The starting design is a 118-residue nanobody directed at the transcriptional regulatory protein DevR (DosR) from Atribacteria. Residues are numbered sequentially along each chain, not by an antibody scheme. All structures and outcomes here come from computation, not experiment.

Target: MVSTTNKTIKVFLVDDNRFFLEGLAYIIATNQQLQVVGTANNGKEALKKIGEANPNVVVTDLVLPDINGIRLAKEILNKKNDVRVIVLSIYKDPEFIKAAKKVGVFAYLYKDESVDQLNRTIIEAYRSLSIQPTKKV

Starting nanobody: QVQLQESGGGLVQAGGSLRLSCAASGTFDTILVMGWYRQAPGKEREFVATILIDGTANYADSVKGRFTISRDNAKNTVYLQMNSLKPEDTAVYYCAVLLLADLLTDYWGQGTQVTVSS

Predicted starting complex, target first:
């Protein structure tokens, strides 16, 4: 019974660098638990496609050509309560991390860290969806 | 540590065909993504086609159905077969690669000129 792990975690990737985006998507898809359900090269495209793809976890770059990734995360999280957002960036400035936390980003990770660390964080983010915070008054 | 050499560009009449090649050499392990971009005078560089190590290809809408990207992993070479060429395909075509070992560094060739006359 080895094939009980399947592509159950739907991941959406946002980055304006096509080569990085395609390469990362390929590597993430080699994990038996993860499925890349879409990609986008800017924030406007991301918001449109995310509405269609219904991902569990969105991984976004900090710097995008039309909107920064923290603002994008805020837009996504304001519209949906069944999604987690991870910022993946080359920028390590503590003020970006602080801003990401304020809008409810699940984690802020660095692009020069291993994809294994990203994969583990995606799985953690997905698992946190089963513990939904109370949305009552 | 990666050097890219494009070839196959030139002058062709509209409706004609060209085949571009780009060979990668130097010190590296695995090329994950290979692709072609182009830049017309006074315009931003734009995506044309990419191909992953497993052969999965992606195309810009403007070239879909006319261009075919392929790669020979043993030779570390990527090809672009360009059919039904139009004057708007006139540009410098750049080869680019992304290594599996370093997703943050993409390598670019010097470019090869493609000119399509009407």
């Amino acid at each position: 019974m080895v094939s009980t792990t399947n592509k159950t975690i739907k991941v959406f990737l946002v980055d304006d660098n096509r080569f990085f985006l395609e390469g990362l998507a390929y590597i993430i898809a080699t994990n038996q638990q993860l499925q890349v359900v879409g990609t986008a090269n800017n924030g406007k495209e991301a918001l449109k496609k995310i509405g269609e793809a219904n991902p569990n976890v969105v991984v976004t770059d900090l710097v995008l050509p039309d909107i920064n990734g923290i603002r994008l995360a805020k837009e996504i999280l304001n519209k949906k309560n069944d999604v987690r957002v991870i910022v993946l960036s080359i920028y390590k400035d503590p003020e970006f991390i602080k801003a990401a936390k304020k809008v409810g980003v699940f984690a802020y990770l660095y692009k020069d860290e291993s994809v294994d660390q990203l994969n583990r964080t995606i799985i953690e983010a997905y698992r946190s969806l089963s513990i939904q915070p109370t949305k009552k008054v | 540590q990666v050097q890219l050499q494009e070839s196959g560009g030139g002058l062709v009449q509209a409706g004609g065909s060209l085949r571009l090649s780009c060979a990668a050499s130097g010190t590296f392990d695995t090329i994950l993504v290979m692709g072609w971009y182009r830049q017309a005078p006074g315009k931003e560089r734009e995506f044309v086609a990419t191909i992953l190590i497993d052969g999965t290809a992606n195309y810009a809408d403007s070239v879909k159905g006319r261009f075919t990207i392929s790669r020979d992993n043993a030779k570390n070479t990527v090809y672009l077969q360009m059919n039904s060429l139009k004057p708007e395909d006139t540009a410098v075509y750049y080869c680019a690669v992304l290594l599996l070992a370093d997703l943050l560094t993409d390598y670019w060739g010097q470019g090869t000129q493609v000119t399509v006359s009407s």

The nanobody sits against a largely hydrophobic helical surface. Its Val33, Tyr37, Thr50, Ala96 and Leu98 surround the target's Phe19, while Leu32 and CDR2 residues 52 to 54 meet the target's Tyr26. From CDR3, Leu100, Leu103 and Leu104 cover a stretch that includes the target's Phe20, Leu24 and Ile27. Each mutant is made from the best design so far, the working design, and mutations always refer to the binder.

Is the L32K, A96V mutant an improvement or a regression? A large predicted regression, with no reliable pose. Leu32 lay against the target's Gly23, Tyr26 and Ile27, a nonpolar patch that probably suits lysine poorly. The change at Ala96, beside the target's Phe19, may also contribute.

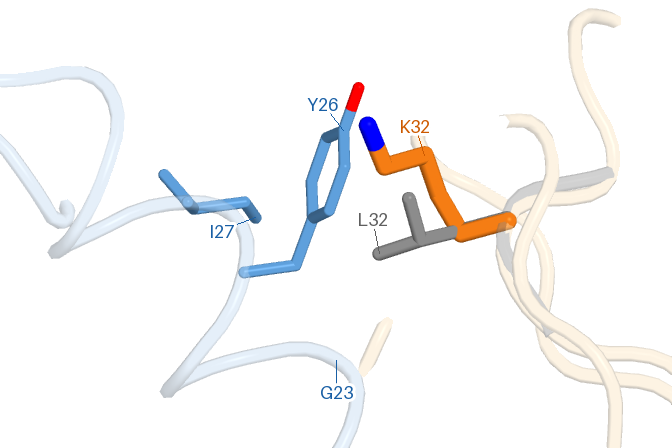
L32K, overlaid on the earlier pose near Gly23, Tyr26 and Ile27, with the old side chain gray, the new one orange and target residues blue. Here and below, any dashes link polar atoms that lie close in one sampled model; the text goes by what most predictions agree on, which may be fewer bonds.

Do L98Q and L103K weaken or strengthen the association? They are predicted to weaken it greatly, leaving the placement uncertain. Leu98 covered the target's Phe19, and Leu103 its Phe20, Leu24 and Ile27. Polar replacements presumably cannot repay the cost of shedding water there.

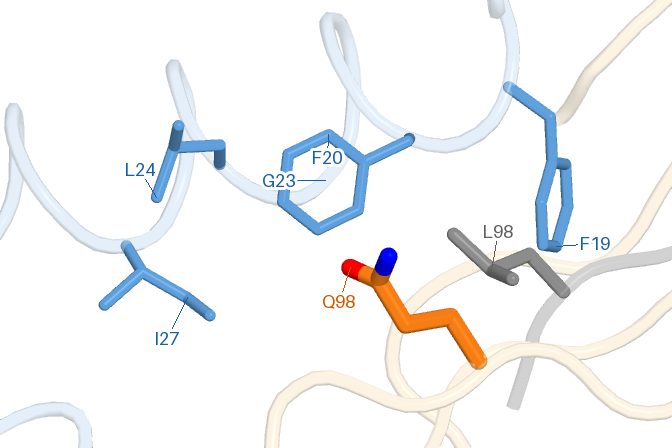
L98Q with the target's Phe19, Phe20, Leu24 and Ile27.

Do N58K and L98D strengthen binding? No, predicted binding gets much weaker, and no dependable complex emerges. Asn58 only grazed the target's Glu22. Lysine might complement that acid, but aspartate at 98 would put a charge against the target's Phe19, the likelier problem.

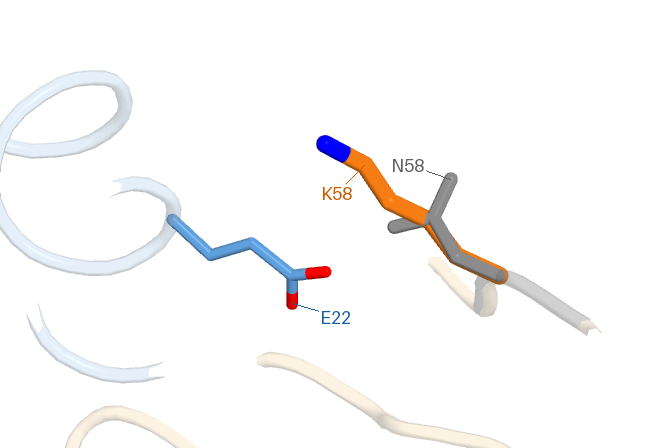
N58K, overlaid on the earlier pose by the target's Glu22.

Do N58S, L104A and D106N weaken the interaction? No, the modelled interaction tightens, and this becomes the working design. Ser58 hydrogen-bonds to the target's Glu22. Ala104 gives up the target's Phe20 but keeps its Lys111 and Asp112, and Asn106 brushes its Asn17 and Phe19. Thr50, Leu98 and Leu103 also lose some packing. The new bond may help, but the three effects cannot be separated.

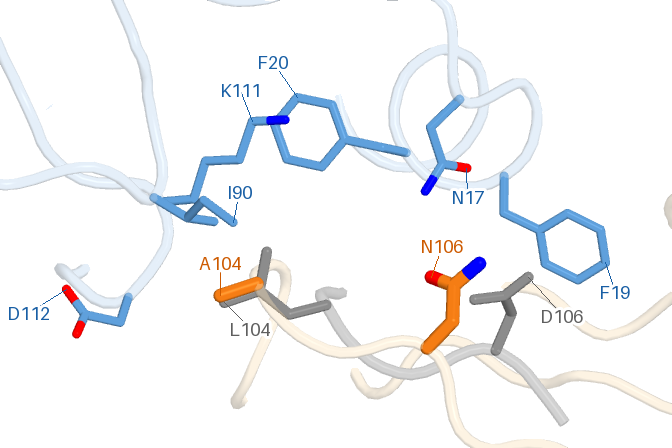
L104A and D106N near the target's Asn17, Phe19, Phe20, Lys111 and Asp112.

Might L32I make this a weaker binder? Yes, a weaker one by prediction, so Leu32 stays. Isoleucine still touches the target's Gly23 and Ile27 but loses Tyr26, and the bond from Ser58 to the target's Glu22 disappears. Because the two side chains are isomers, shape seems to matter: branching near the backbone may limit reach.

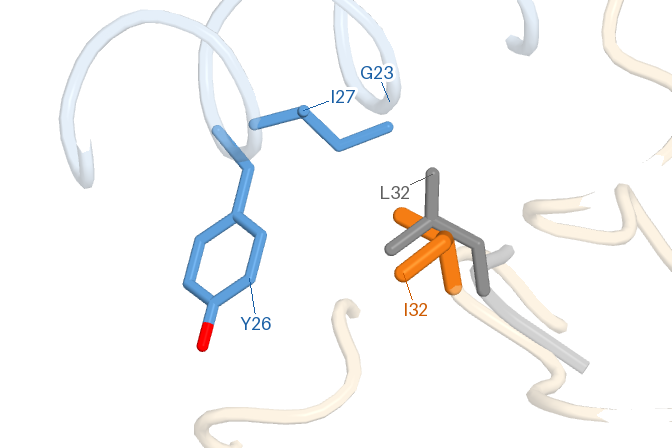
L32I with the target's Gly23, Tyr26 and Ile27.

Do A96K and N106E hurt binding? No, they are predicted to help, and both join the working design. Glu106 turns a glancing contact into a hydrogen bond with the target's Asn17. Lys96 packs against the target's Phe19, as alanine did, plausibly through its hydrocarbon stem. The binder's Phe47 and Leu98 also pick up Phe19, and Ser58 gains a bond to the target's Arg18. Neither mutation can claim the gain alone.

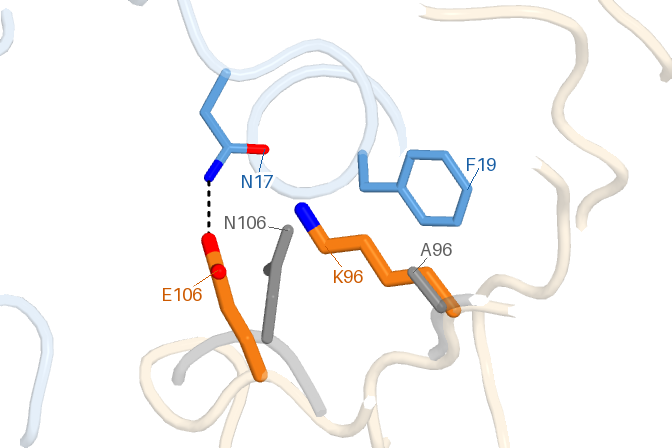
A96K and N106E beside the target's Asn17 and Phe19.

Are L32V, V33E and L103S a step forward or back? A long step back in the prediction, which settles on no trustworthy pose. Together they shorten Leu32, place an acid where Val33 met the target's Phe19, and remove Leu103 from its hydrophobic patch. Any of these could undermine the interface.

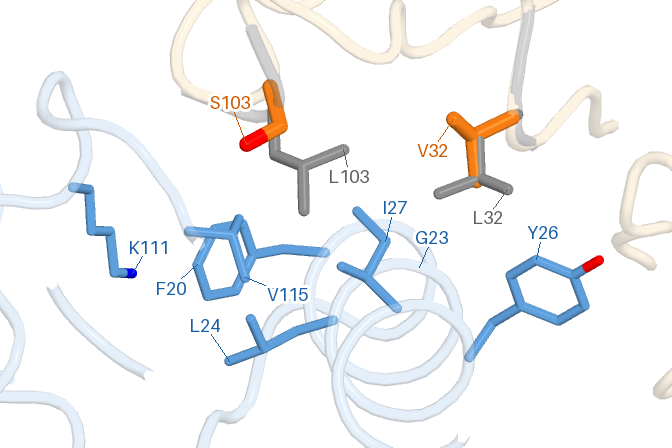
L103S and L32V, overlaid on the earlier pose near the target's Phe20, Gly23, Leu24, Tyr26 and Ile27.

Do L32T and I53V loosen or tighten the association? They loosen it sharply in the model. Val53 retains the target's Tyr26, but Thr32 loses it, echoing isoleucine, which also branches near the backbone. Leu103 gains the target's Val115, yet Phe47, Ser58 and Leu98 each lose a partner, suggesting a wider shift in fit.

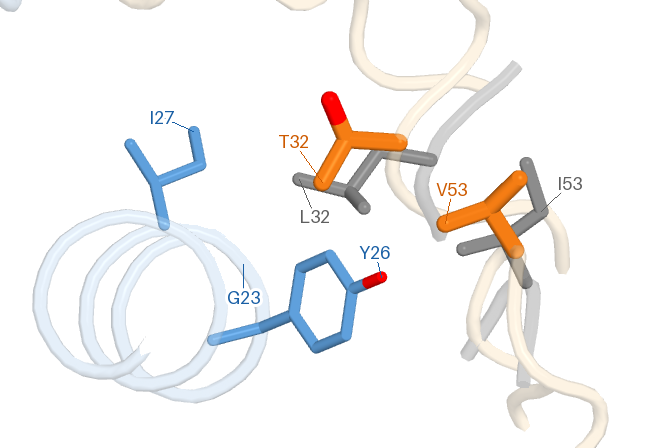
L32T and I53V with the target's Gly23, Tyr26 and Ile27.

Do G35R, D54S and Y59N strengthen binding? No, it is expected to be far weaker, and the pose is unresolved. Gly35 lay just by the target's Phe19, where arginine may not fit. Asp54 had rested on the target's Tyr26 and Tyr59 had skimmed its Arg18, so the cause remains open.

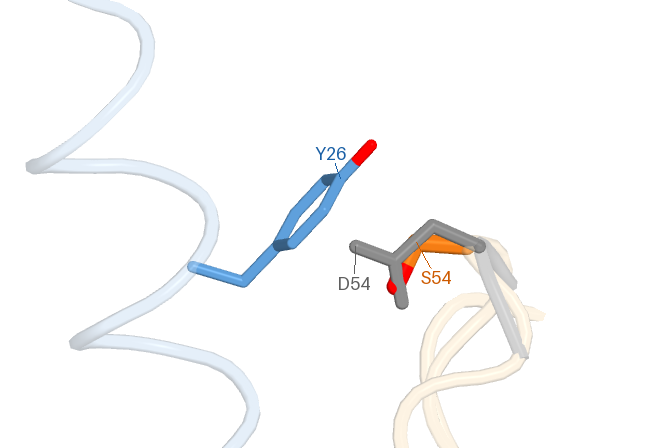
D54S, overlaid on the earlier pose by the target's Tyr26.

Do L52E, D54N and S58Y weaken the interaction? Yes, severely by prediction, with no convincing placement. Leu52 packed against the target's Glu22 and Tyr26, so glutamate could bring like charges together. Tyrosine may be too bulky to replace Ser58's bonds to the target's Arg18 and Glu22, and the effect of Asn54 is unknown.

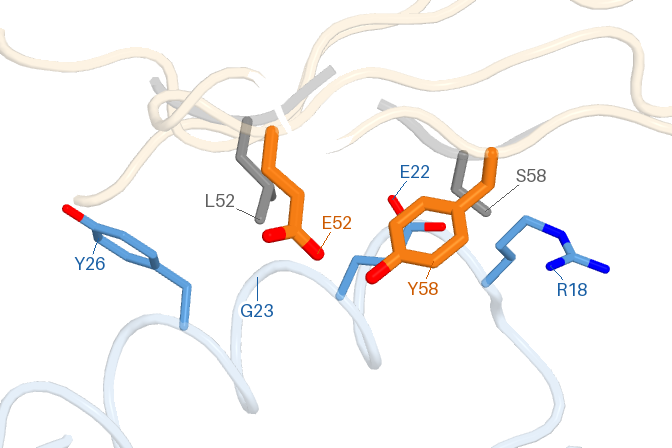
L52E and S58Y with the target's Arg18, Glu22 and Tyr26.

Would the reversion S58N make a weaker binder? Yes, it is computed to be weaker, so serine stays. Asparagine bonds to and packs against the target's Glu22, which Thr50 also regains, but the bond to its Arg18 goes and Leu98 leaves its Phe19. The small hydroxyl seems better placed between the two charged residues.

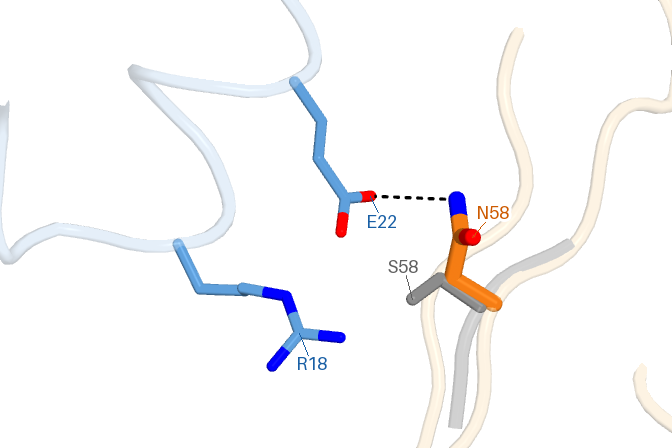
S58N with the target's Arg18 and Glu22.

Does L98Y hurt binding? Yes, it hurts predicted binding badly. Tyrosine keeps leucine's contacts with the target's Phe19 and Phe20 and adds a hydrogen bond to its Asn17. These contacts do not explain the drop, though a rigid ring may fit less comfortably.

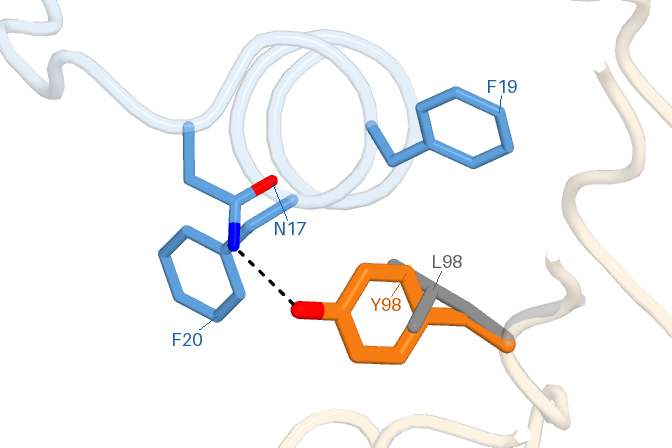
L98Y with the target's Asn17, Phe19 and Phe20.

Is the V33L, L98S mutant an improvement or a regression? A predicted regression. Leu33 reaches beyond the target's Phe19 to Glu22 and Gly23, but Ser98 loses its Phe20. Leu103 gains Gly23, while Phe47, Leu52 and Ser58 each shed a contact. The extra bulk at 33 may not make up for the missing leucine at 98.

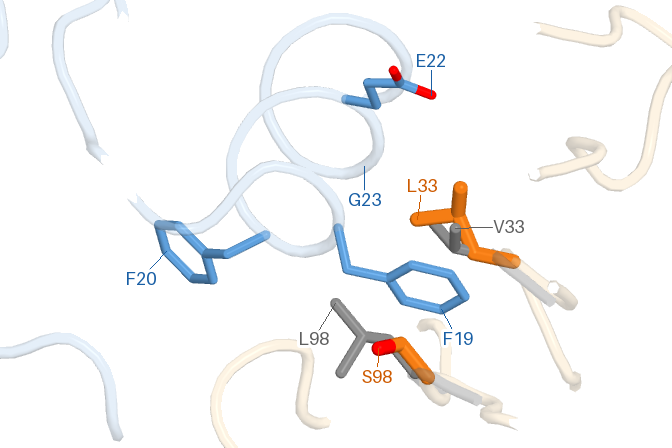
V33L and L98S with the target's Phe19, Phe20, Glu22 and Gly23.

Do D54F and V97E weaken or strengthen the association? They are expected to weaken it greatly, and no credible pose remains. Phenylalanine could in principle stack on the target's Tyr26, which Asp54 touched. Val97 had no lasting target contact, so glutamate might instead disturb the nanobody's own structure. The contacts cannot decide between the two mutations.

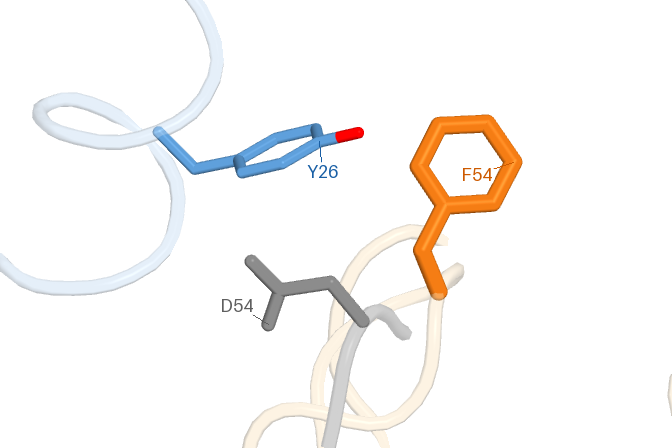
D54F beside the target's Tyr26.

Does K96I strengthen binding? Yes, it strengthens predicted binding and is kept. Both side chains pack against the target's Phe19, but isoleucine does so without a charge, which probably suits this enclosed spot. Leu103 gains the target's Gly23, although Ser58 loses its bond to Glu22.

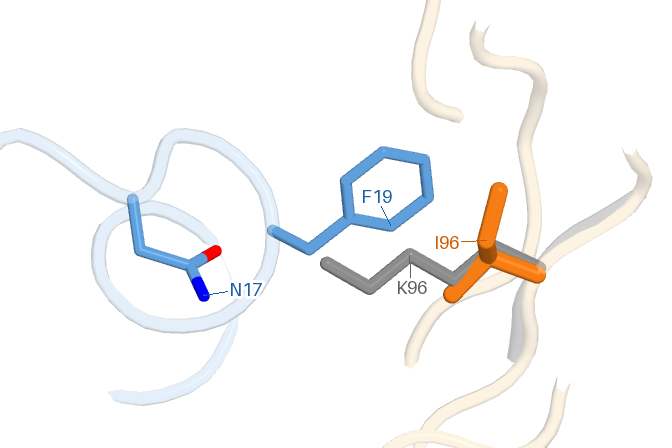
K96I with the target's Asn17 and Phe19.

This last mutant is the best overall. It carries N58S, A96I, L104A and D106E relative to the start, and is predicted to bind far better, with a confidently modelled interface.

Final nanobody: QVQLQESGGGLVQAGGSLRLSCAASGTFDTILVMGWYRQAPGKEREFVATILIDGTASYADSVKGRFTISRDNAKNTVYLQMNSLKPEDTAVYYCIVLLLADLATEYWGQGTQVTVSS

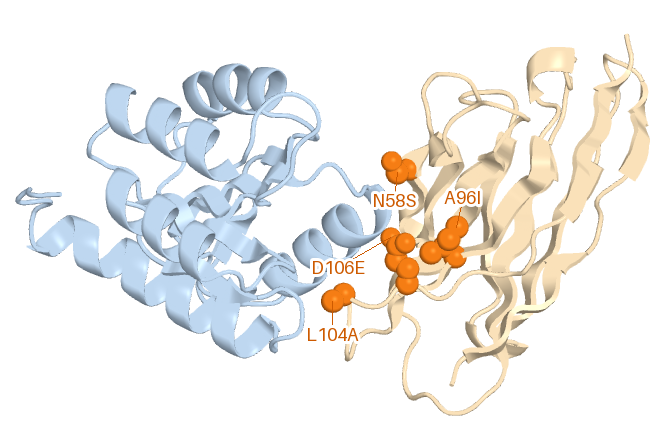
The final complex, with the target pale blue, the binder pale orange and side chains that differ from the start as orange spheres.

The predictions favor a snug, mostly nonpolar cradle for the target's Phe19, built from the binder's Val33, Tyr37, Phe47, Thr50, Ile96 and Leu98. They favor leucine at 32, where it reaches the target's Tyr26 alongside residues 52 to 54. Leu103 is worth keeping over the target's Phe20, Gly23, Leu24 and Ile27, while alanine suffices at 104. Polar groups fit at the rim, with Ser58 bonding to the target's Arg18 and Glu106 to its Asn17.

The predictions disfavor isoleucine at 32, asparagine at 58 and tyrosine at 98. Polar replacements for the leucines at 32, 52, 98 and 103 also look best avoided, although these were only tried alongside other mutations.